Engineer: Which surface of 5-formyltetrahydrofolate cyclo-ligase from Mucorales does this 94-residue minibinder cover?

The target is: MTSIATAVALKRTLRKELKTVLKAVSGSTLASESETVVQHLLDSDVYKKSRNISVYISMPSSEINTRSIIHDILHSSDKACYVPRWTADAMEMVRIKSWQDYLDLPINKWNIPEPPHDTPMENAFDHEGLDLILVPAMGFDENRNRIGHGKGYYDKYIESCRVWAKERQCQPPKTVGLALREQLLKGGNIPTEPTDQKLDCIITPDRIICE

The starting binder is: PPDLSPEEREAAEKERELREAREALNQELREVGGGARARELRRELHRFYYYFDDDEDDDGSVPDSYLAGLSPEEREQMARELREDIRENSRNRQ

Folding the sequences together gives this model.
């Protein structure tokens, strides 16, 4: 039985190895794999049936590029786009209403677009909630575990969605990880902690792995 | 480190800048302690940790308290197995 302290320590080692591998992924490989993963997502029933979708605004490297997903949501008359924003205490999901609003997002000091923190924006929990959460990570495994940057932002948010949905007697969102080929570990080797949340699906260029 | 490509050099520069930005935020939070500025700094740190996790002062070793139940050999074996899984997956192409 792996202790919590052992799992935390092994995750640190795993993040270092993943960081090294992901630094070696070229821009052209990232673009090609992103295009394939996005096509798998857009063709999936889970995406087609979802209205209220959380999508992260991707970094320029080391993860699936989500720009075309954001574009597709914002050009779909039956979908709403929600993106992460932070308070002092938590991550929240706030609505972007149009492609132009996305293009007009302020750019943070790391060259990443993000919603302004001091502007009122529609929060998913103040409206209909979410149907689908697209989840980033540093790595994923075949048992649909994931390892992120170590603070558990998506694990906490997914739990919040489950509580929100239970209180309203509705279904929690489906959770789908988007993975580069290099981010999928064979087997179920990612160490887990009690608060870690398994995803419903993981999409890689080669595979779609669902519960 | 070995000669770096232009892309590798740019990435190393970004990592250094991120590490310095993280440390500056943490230093100011320690100095301020509380109040409105502390809440602002915590928000900035959440954003940072969401995008990045930089353990530059971690040389790959694991504190003994985390692995007290494993021998040094067992710890090294687990680390080797994880590295092999990662490398195998990165080499697996179709």
């Amino acid at each position: 039985m792996t202790s919590i302290a052992t799992a935390v320590a092994l995750k640190r080692t795993l993040r270092k190895e993943l960081k090294t591998v992901l630094k070696a992924v070229s821009g052209s490989t990232l673009a090609s794999e992103s295009e394939t993963v996005v096509q798998h997502l857009l063709d999936s029933d889970v995406y087609k049936k979802s209205r209220n979708i959380s999508v992260y605004i991707s970094m320029p490297s080391s993860e699936i590029n989500t720009r075309s997903i954001i574009h597709d949501i914002l050009h779909s008359s039956d979908k709403a786009c929600y993106v992460p924003r932070w308070t002092a205490d938590a991550m929240e999901m706030v609505r972007i209403k149009s492609w132009q609003d996305y293009l007009d997002l302020p750019i943070n000091k790391w060259n990443i677009p993000e919603p302004p923190h001091d502007t009122p924006m529609e929060n998913a929990f103040d409206h209909e909630g979410l149907d689908l959460i697209l989840v980033p990570a540093m790595g994923f495994d075949e048992n649909r575990n994931r390892i992120g940057h170590g603070k558990g932002y998506y694990d906490k948010y997914i739990e919040s969605c489950r509580v929100w949905a239970k209180e309203r007697q509705c279904q929690p969102p489906k959770t789908v990880g988007l993975a580069l080929r290099e981010q999928l570990l064979k087997g179920g080797n990612i160490p887990t902690e009690p608060t870690d949340q398994k995803l419903d699906c993981i999409i890689t260029p080669d595979r779609i792995i669902c519960e | 480190p070995p000669d770096l490509s232009p892309e590798e050099r740019e990435a190393a520069e970004k990592e250094r800048e991120l590490r310095e930005a993280r440390e500056a935020l943490n230093q100011e939070l320690r100095e301020v302690g509380g109040g409105a500025r502390a809440r602002e700094l915590r928000r900035e740190l959440h954003r940072f940790y969401y995008y990045f996790d930089d353990d530059e002062d971690d040389d790959g070793s694991v504190p003994d308290s985390y692995l007290a139940g494993l021998s040094p050999e067992e710890r090294e074996q687990m680390a080797r197995e994880l590295r092999e899984d990662i490398r195998e997956n990165s080499r697996n192409r179709q």

Analyst: Binder helix 2 lies across an aromatic patch formed by target W86, W110, Y153 and Y154. The following loop passes target H149, while helices 3 and 4 meet the target's N-terminal region. Every structure and change in binding here is predicted, not measured.

Engineer: Each design builds on the best so far, the parent sequence. Would D54→V be a step backward?

Analyst: No, the prediction is more like standing still. The loop aspartate has no steady partner, whereas valine touches target K151 and forms a backbone hydrogen bond with target H149. Binder E15 loses its salt bridge to target K23, perhaps offsetting that gain.

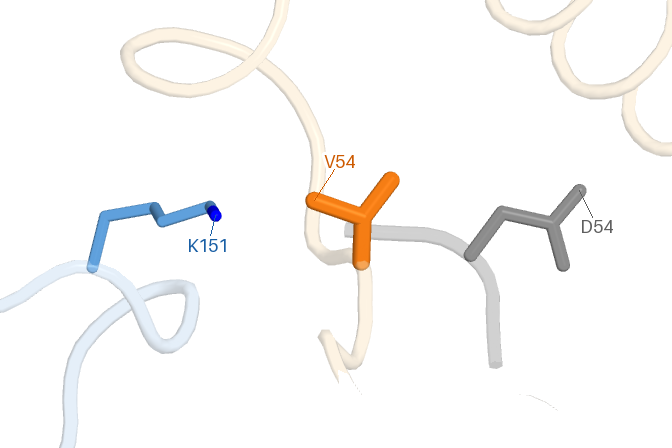
D54→V beside target K151, with the old binder overlaid on the new pose, the old side chain gray, the new one orange and target residues blue. Throughout, dashed lines are the polar contacts of just the one model drawn; the text counts only contacts that most of the models share.

Engineer: How does D53→G + P63→M bind compared with the parent sequence?

Analyst: More tightly, by prediction, so both are kept. Loop position 53 largely withdraws from target H149, while methionine in helix 3 reaches target A9. Binder Y51 gains hydrogen bonds to target E114 and H149. Glycine's flexibility may let the loop settle, but neither substitution can take sole credit.

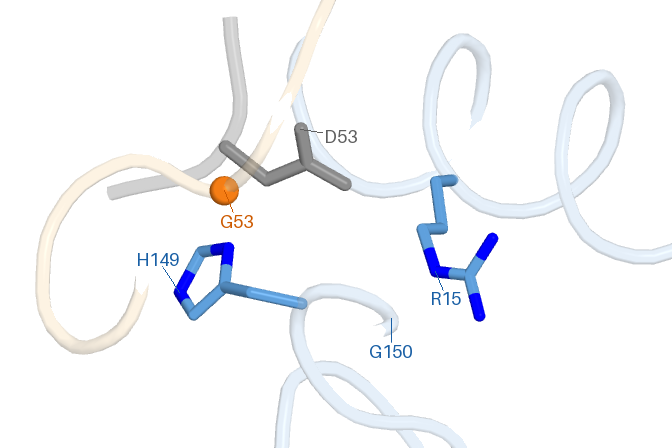
D53→G with target R15, H149 and G150.

Engineer: Give a verdict on R47→A: tighter, looser or the same?

Analyst: The same, as modelled. Alanine in helix 2 still touches target W86 but gives up target W110 and the salt bridge to E114. Those losses cost surprisingly little.

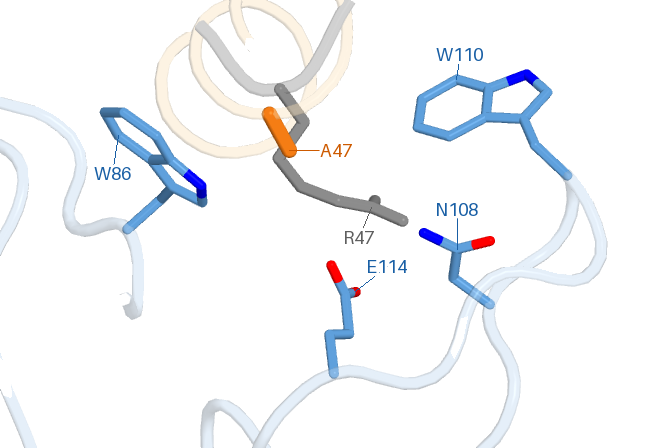
R47→A with target W86, N108, W110 and E114.

Engineer: Would D54→E set the binder back?

Analyst: No, predicted binding hardly moves. The longer acid preserves the salt bridge to target K151, though it no longer nestles against that lysine.

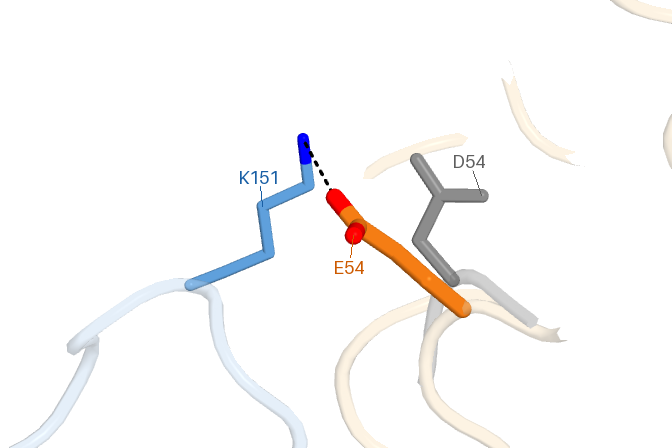
D54→E beside target K151.

Engineer: How does D59→N compare?

Analyst: It is expected to bind much as the parent sequence does. This loop aspartate only grazes target R12 and asparagine finds no lasting partner, so little seems at stake.

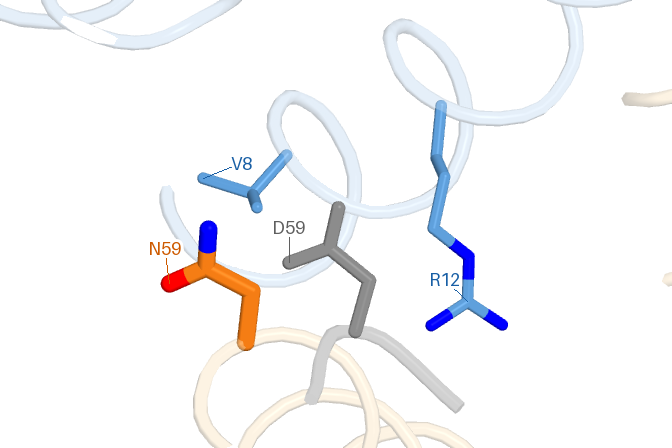
D59→N with target V8 and R12.

Engineer: Tighter, looser or the same for D55→Y?

Analyst: About the same in the prediction. Tyrosine gives up the loop's salt bridge to target K19 and only brushes that residue. A new contact between binder D57 and target R12 may compensate.

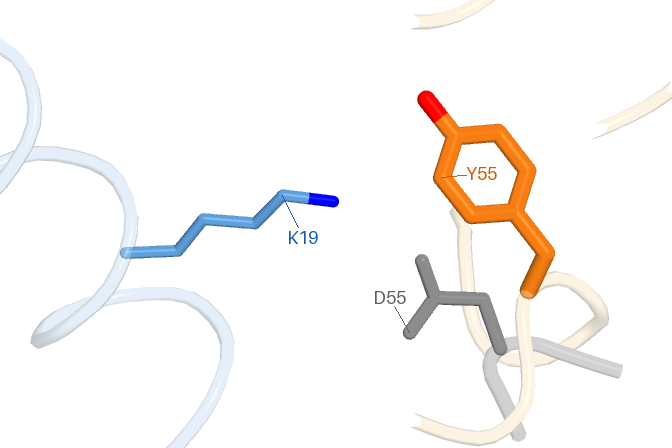
D55→Y beside target K19.

Engineer: Would L82→E be a step backward?

Analyst: No, a predicted step forward, and it is kept. Leucine in helix 4 rests on target L10. With glutamate the pose shifts, and this position meets target T87 and hydrogen-bonds to target H117 and the A88 backbone. A polar side chain plausibly suits this other patch, making bonds that leucine's cannot.

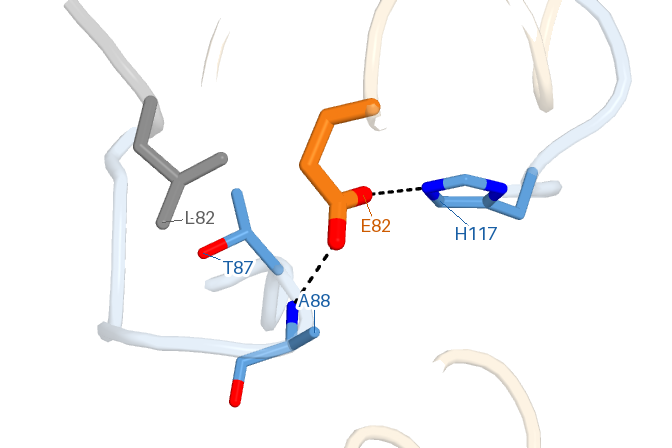
L82→E with target T87, A88 and H117, the old binder overlaid on the new pose.

Engineer: Describe how the L18→F design binds.

Analyst: Far more weakly than the parent sequence, as computed. Leucine in helix 1 skims target W110, and phenylalanine holds no steady contact. Binder R43 loses target A88, while binder L67 and M78 lose target D89. The bulkier ring may disturb how the helices fit together.

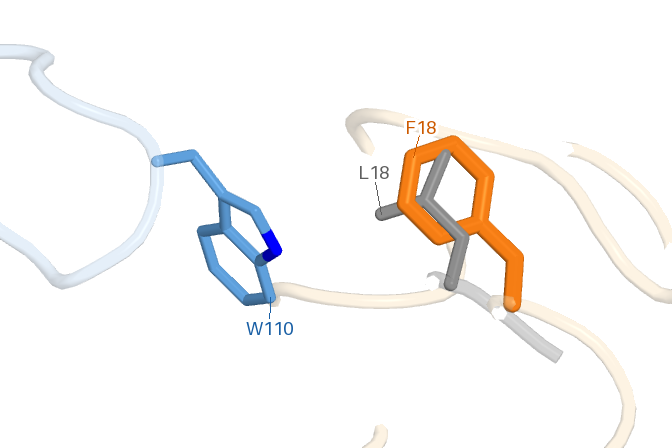
L18→F beside target W110.

Engineer: What is the verdict on R39→V + D85→S?

Analyst: Looser, by prediction. Valine in helix 2 scarcely reaches target A88, where arginine rests, and serine in helix 4 drops a faint contact with target H117. The pose shifts, and binder L67 and M78 leave target D89. Either shorter side chain could be responsible.

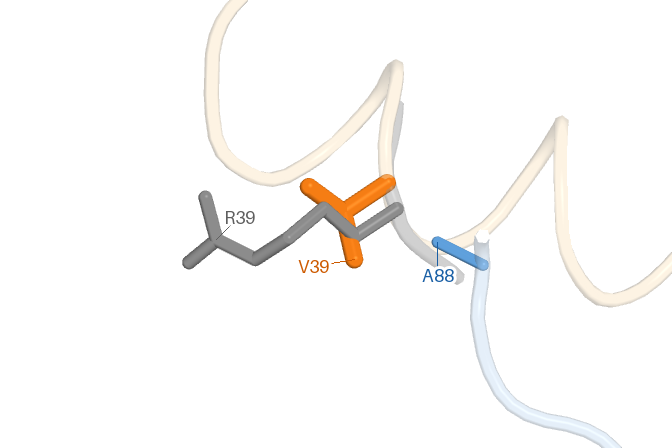
R39→V beside target A88.

Engineer: Would R42→L lose ground?

Analyst: No, modelled binding improves, and leucine joins the parent sequence. This helix 2 position stays against target A88 but loses its hydrogen bond to that backbone. Binder R43 regains a hydrogen bond to target H117, and binder S90 meets target P120. A compact nonpolar side chain may fit better beside the small alanine.

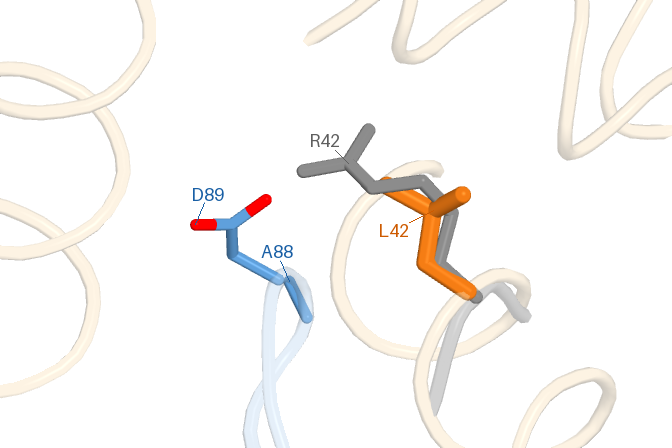
R42→L with target A88 and D89.

Engineer: How does E56→D + G69→A compare with that parent sequence?

Analyst: Its predicted binding is similar. The shorter loop acid lies less closely against target R12 but keeps that salt bridge and adds one to target K16. Position 69 in helix 3 has no steady target contact either way, and binder E82 loses target H117.

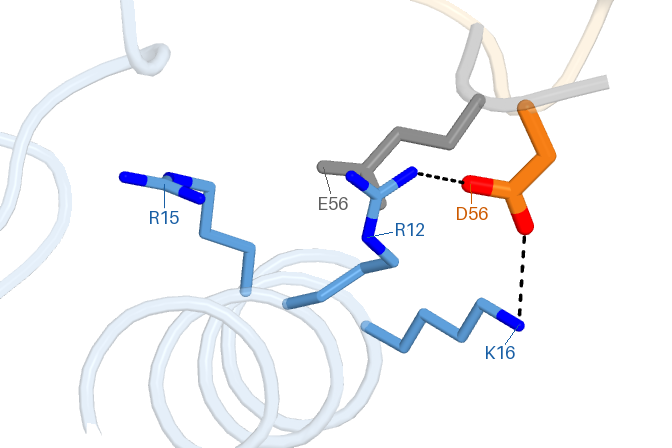
E56→D with target R12, R15 and K16.

Engineer: And D54→V on the present parent sequence: tighter, looser or the same?

Analyst: Tighter, as computed, so it is carried forward. Aspartate now only brushes target H149 and K151. Valine pairs backbone to backbone with target H149 and sits against G150 and K151, while helix 2 gains contacts with target D89, M91 and W110. The same substitution is neutral in the starting binder, so its value apparently depends on the intervening changes, possibly the neighbouring binder G53.

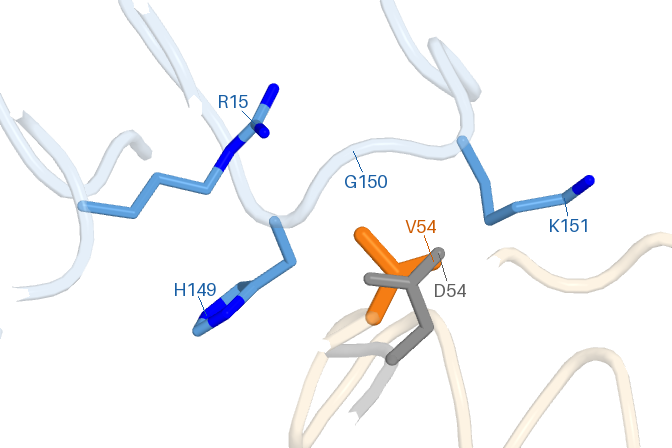
D54→V with target R15, H149, G150 and K151.

Engineer: Would F52→I be a step backward?

Analyst: No, expected binding stays level. Both side chains lean on target W110 from helix 2, suggesting that this contact needs no aromatic ring.

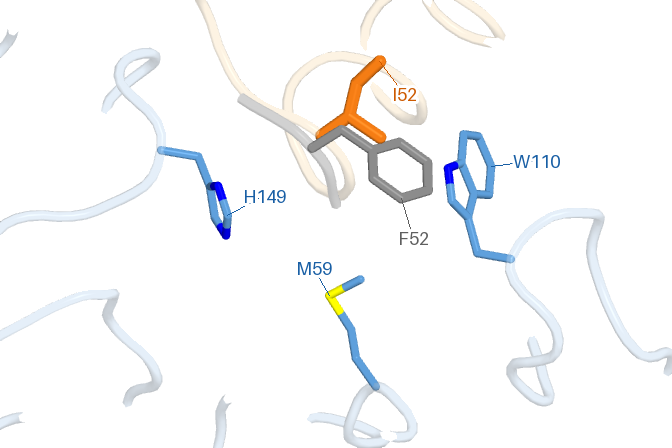
F52→I with target M59, W110 and H149.

Engineer: How does L45→F + S90→H bind?

Analyst: More weakly than the parent sequence, by prediction. Position 45 in helix 2 still grazes target Y153, and position 90 in helix 4 still meets target P120, so their own contacts do not explain it. Binder R47 and Y51 lose close packing with target E114, perhaps because either larger residue nudges the interface.

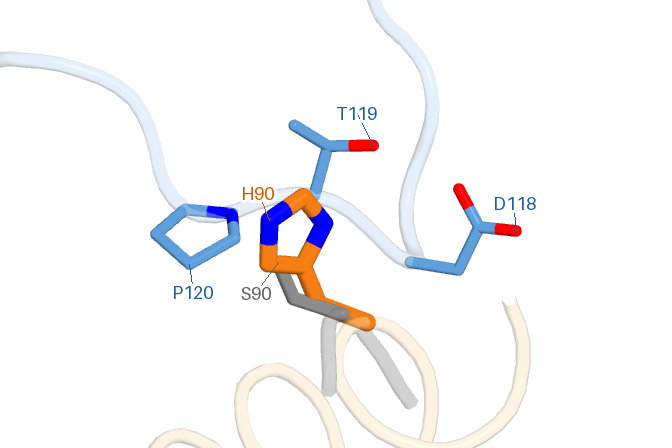
S90→H with target D118, T119 and P120.

Engineer: Your verdict on L42→R?

Analyst: Much looser, as modelled. Arginine hydrogen-bonds to the target A88 backbone and forms a salt bridge with target D89, but binder R75 loses its own bridge to D89. Binder M78 also leaves target A88, and binder V54 leaves target G150. Arginine may displace better-placed neighbours, which fits both comparisons at this position.

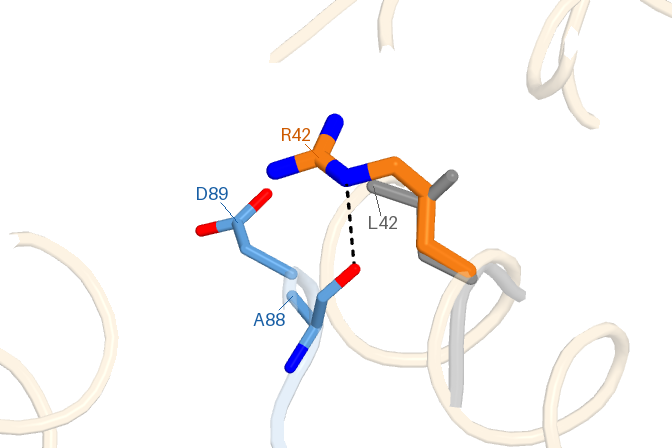
L42→R with target A88 and D89.

Engineer: Would E56→L set things back?

Analyst: No, predicted binding is about unchanged. The loop trades a salt bridge with target K16 for nonpolar contact with target R12, apparently an even exchange.

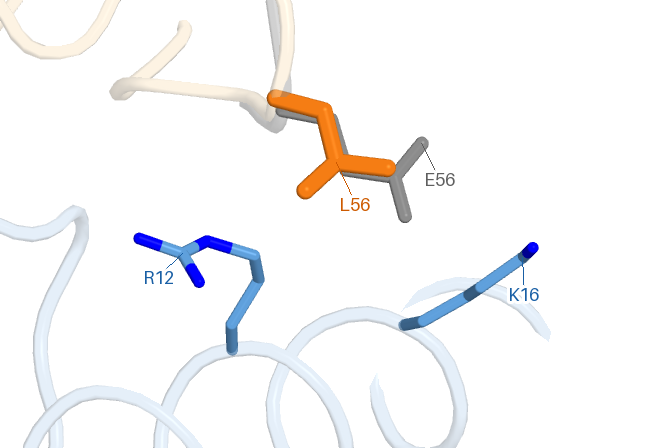
E56→L with target R12 and K16.

Engineer: Which design comes out best overall?

Analyst: The one carrying R42→L + D53→G + D54→V + P63→M + L82→E. It is predicted to bind far better than the start, with a confidently modelled interface.

Its sequence is: PPDLSPEEREAAEKERELREAREALNQELREVGGGARARELLRELHRFYYYFGVDEDDDGSVMDSYLAGLSPEEREQMAREEREDIRENSRNRQ

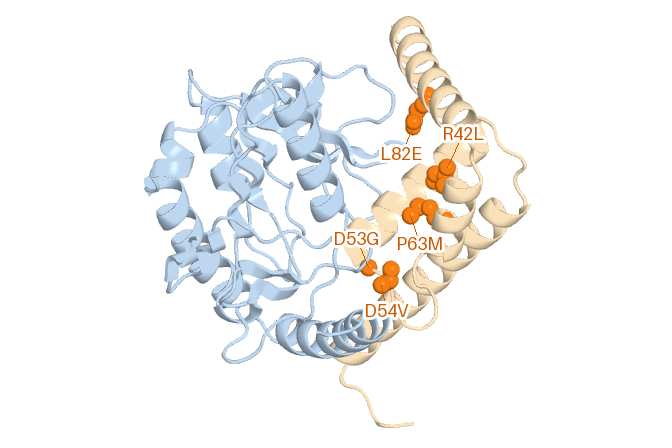
The whole final complex, with the target pale blue, the binder pale orange and side chains that differ from the start as orange spheres.

Engineer: What does this target want from a binder?

Analyst: The predictions favor an aromatic helix face over the target's aromatic patch. Binder H46 and Y50 cover target W86 and Y153, while binder F48, Y51 and F52 gather around target W110. That rests mostly on the modelled contacts, since of these only position 52 is varied, and it accepts isoleucine.

Around that core, they favor leucine over arginine at binder 42 beside target A88, and glutamate at binder 82, hydrogen-bonding to the A88 backbone. Valine at binder 54 suits target H149 to K151 in a design that also carries G53 and M63. The loop acids at binder 55, 56 and 59 tolerate the replacements tried, as does binder R47.

They disfavor phenylalanine at binder 18, arginine at 42, and the pairs R39→V + D85→S and L45→F + S90→H. An added salt bridge or a larger side chain is best judged together with the neighbouring contacts it may cost.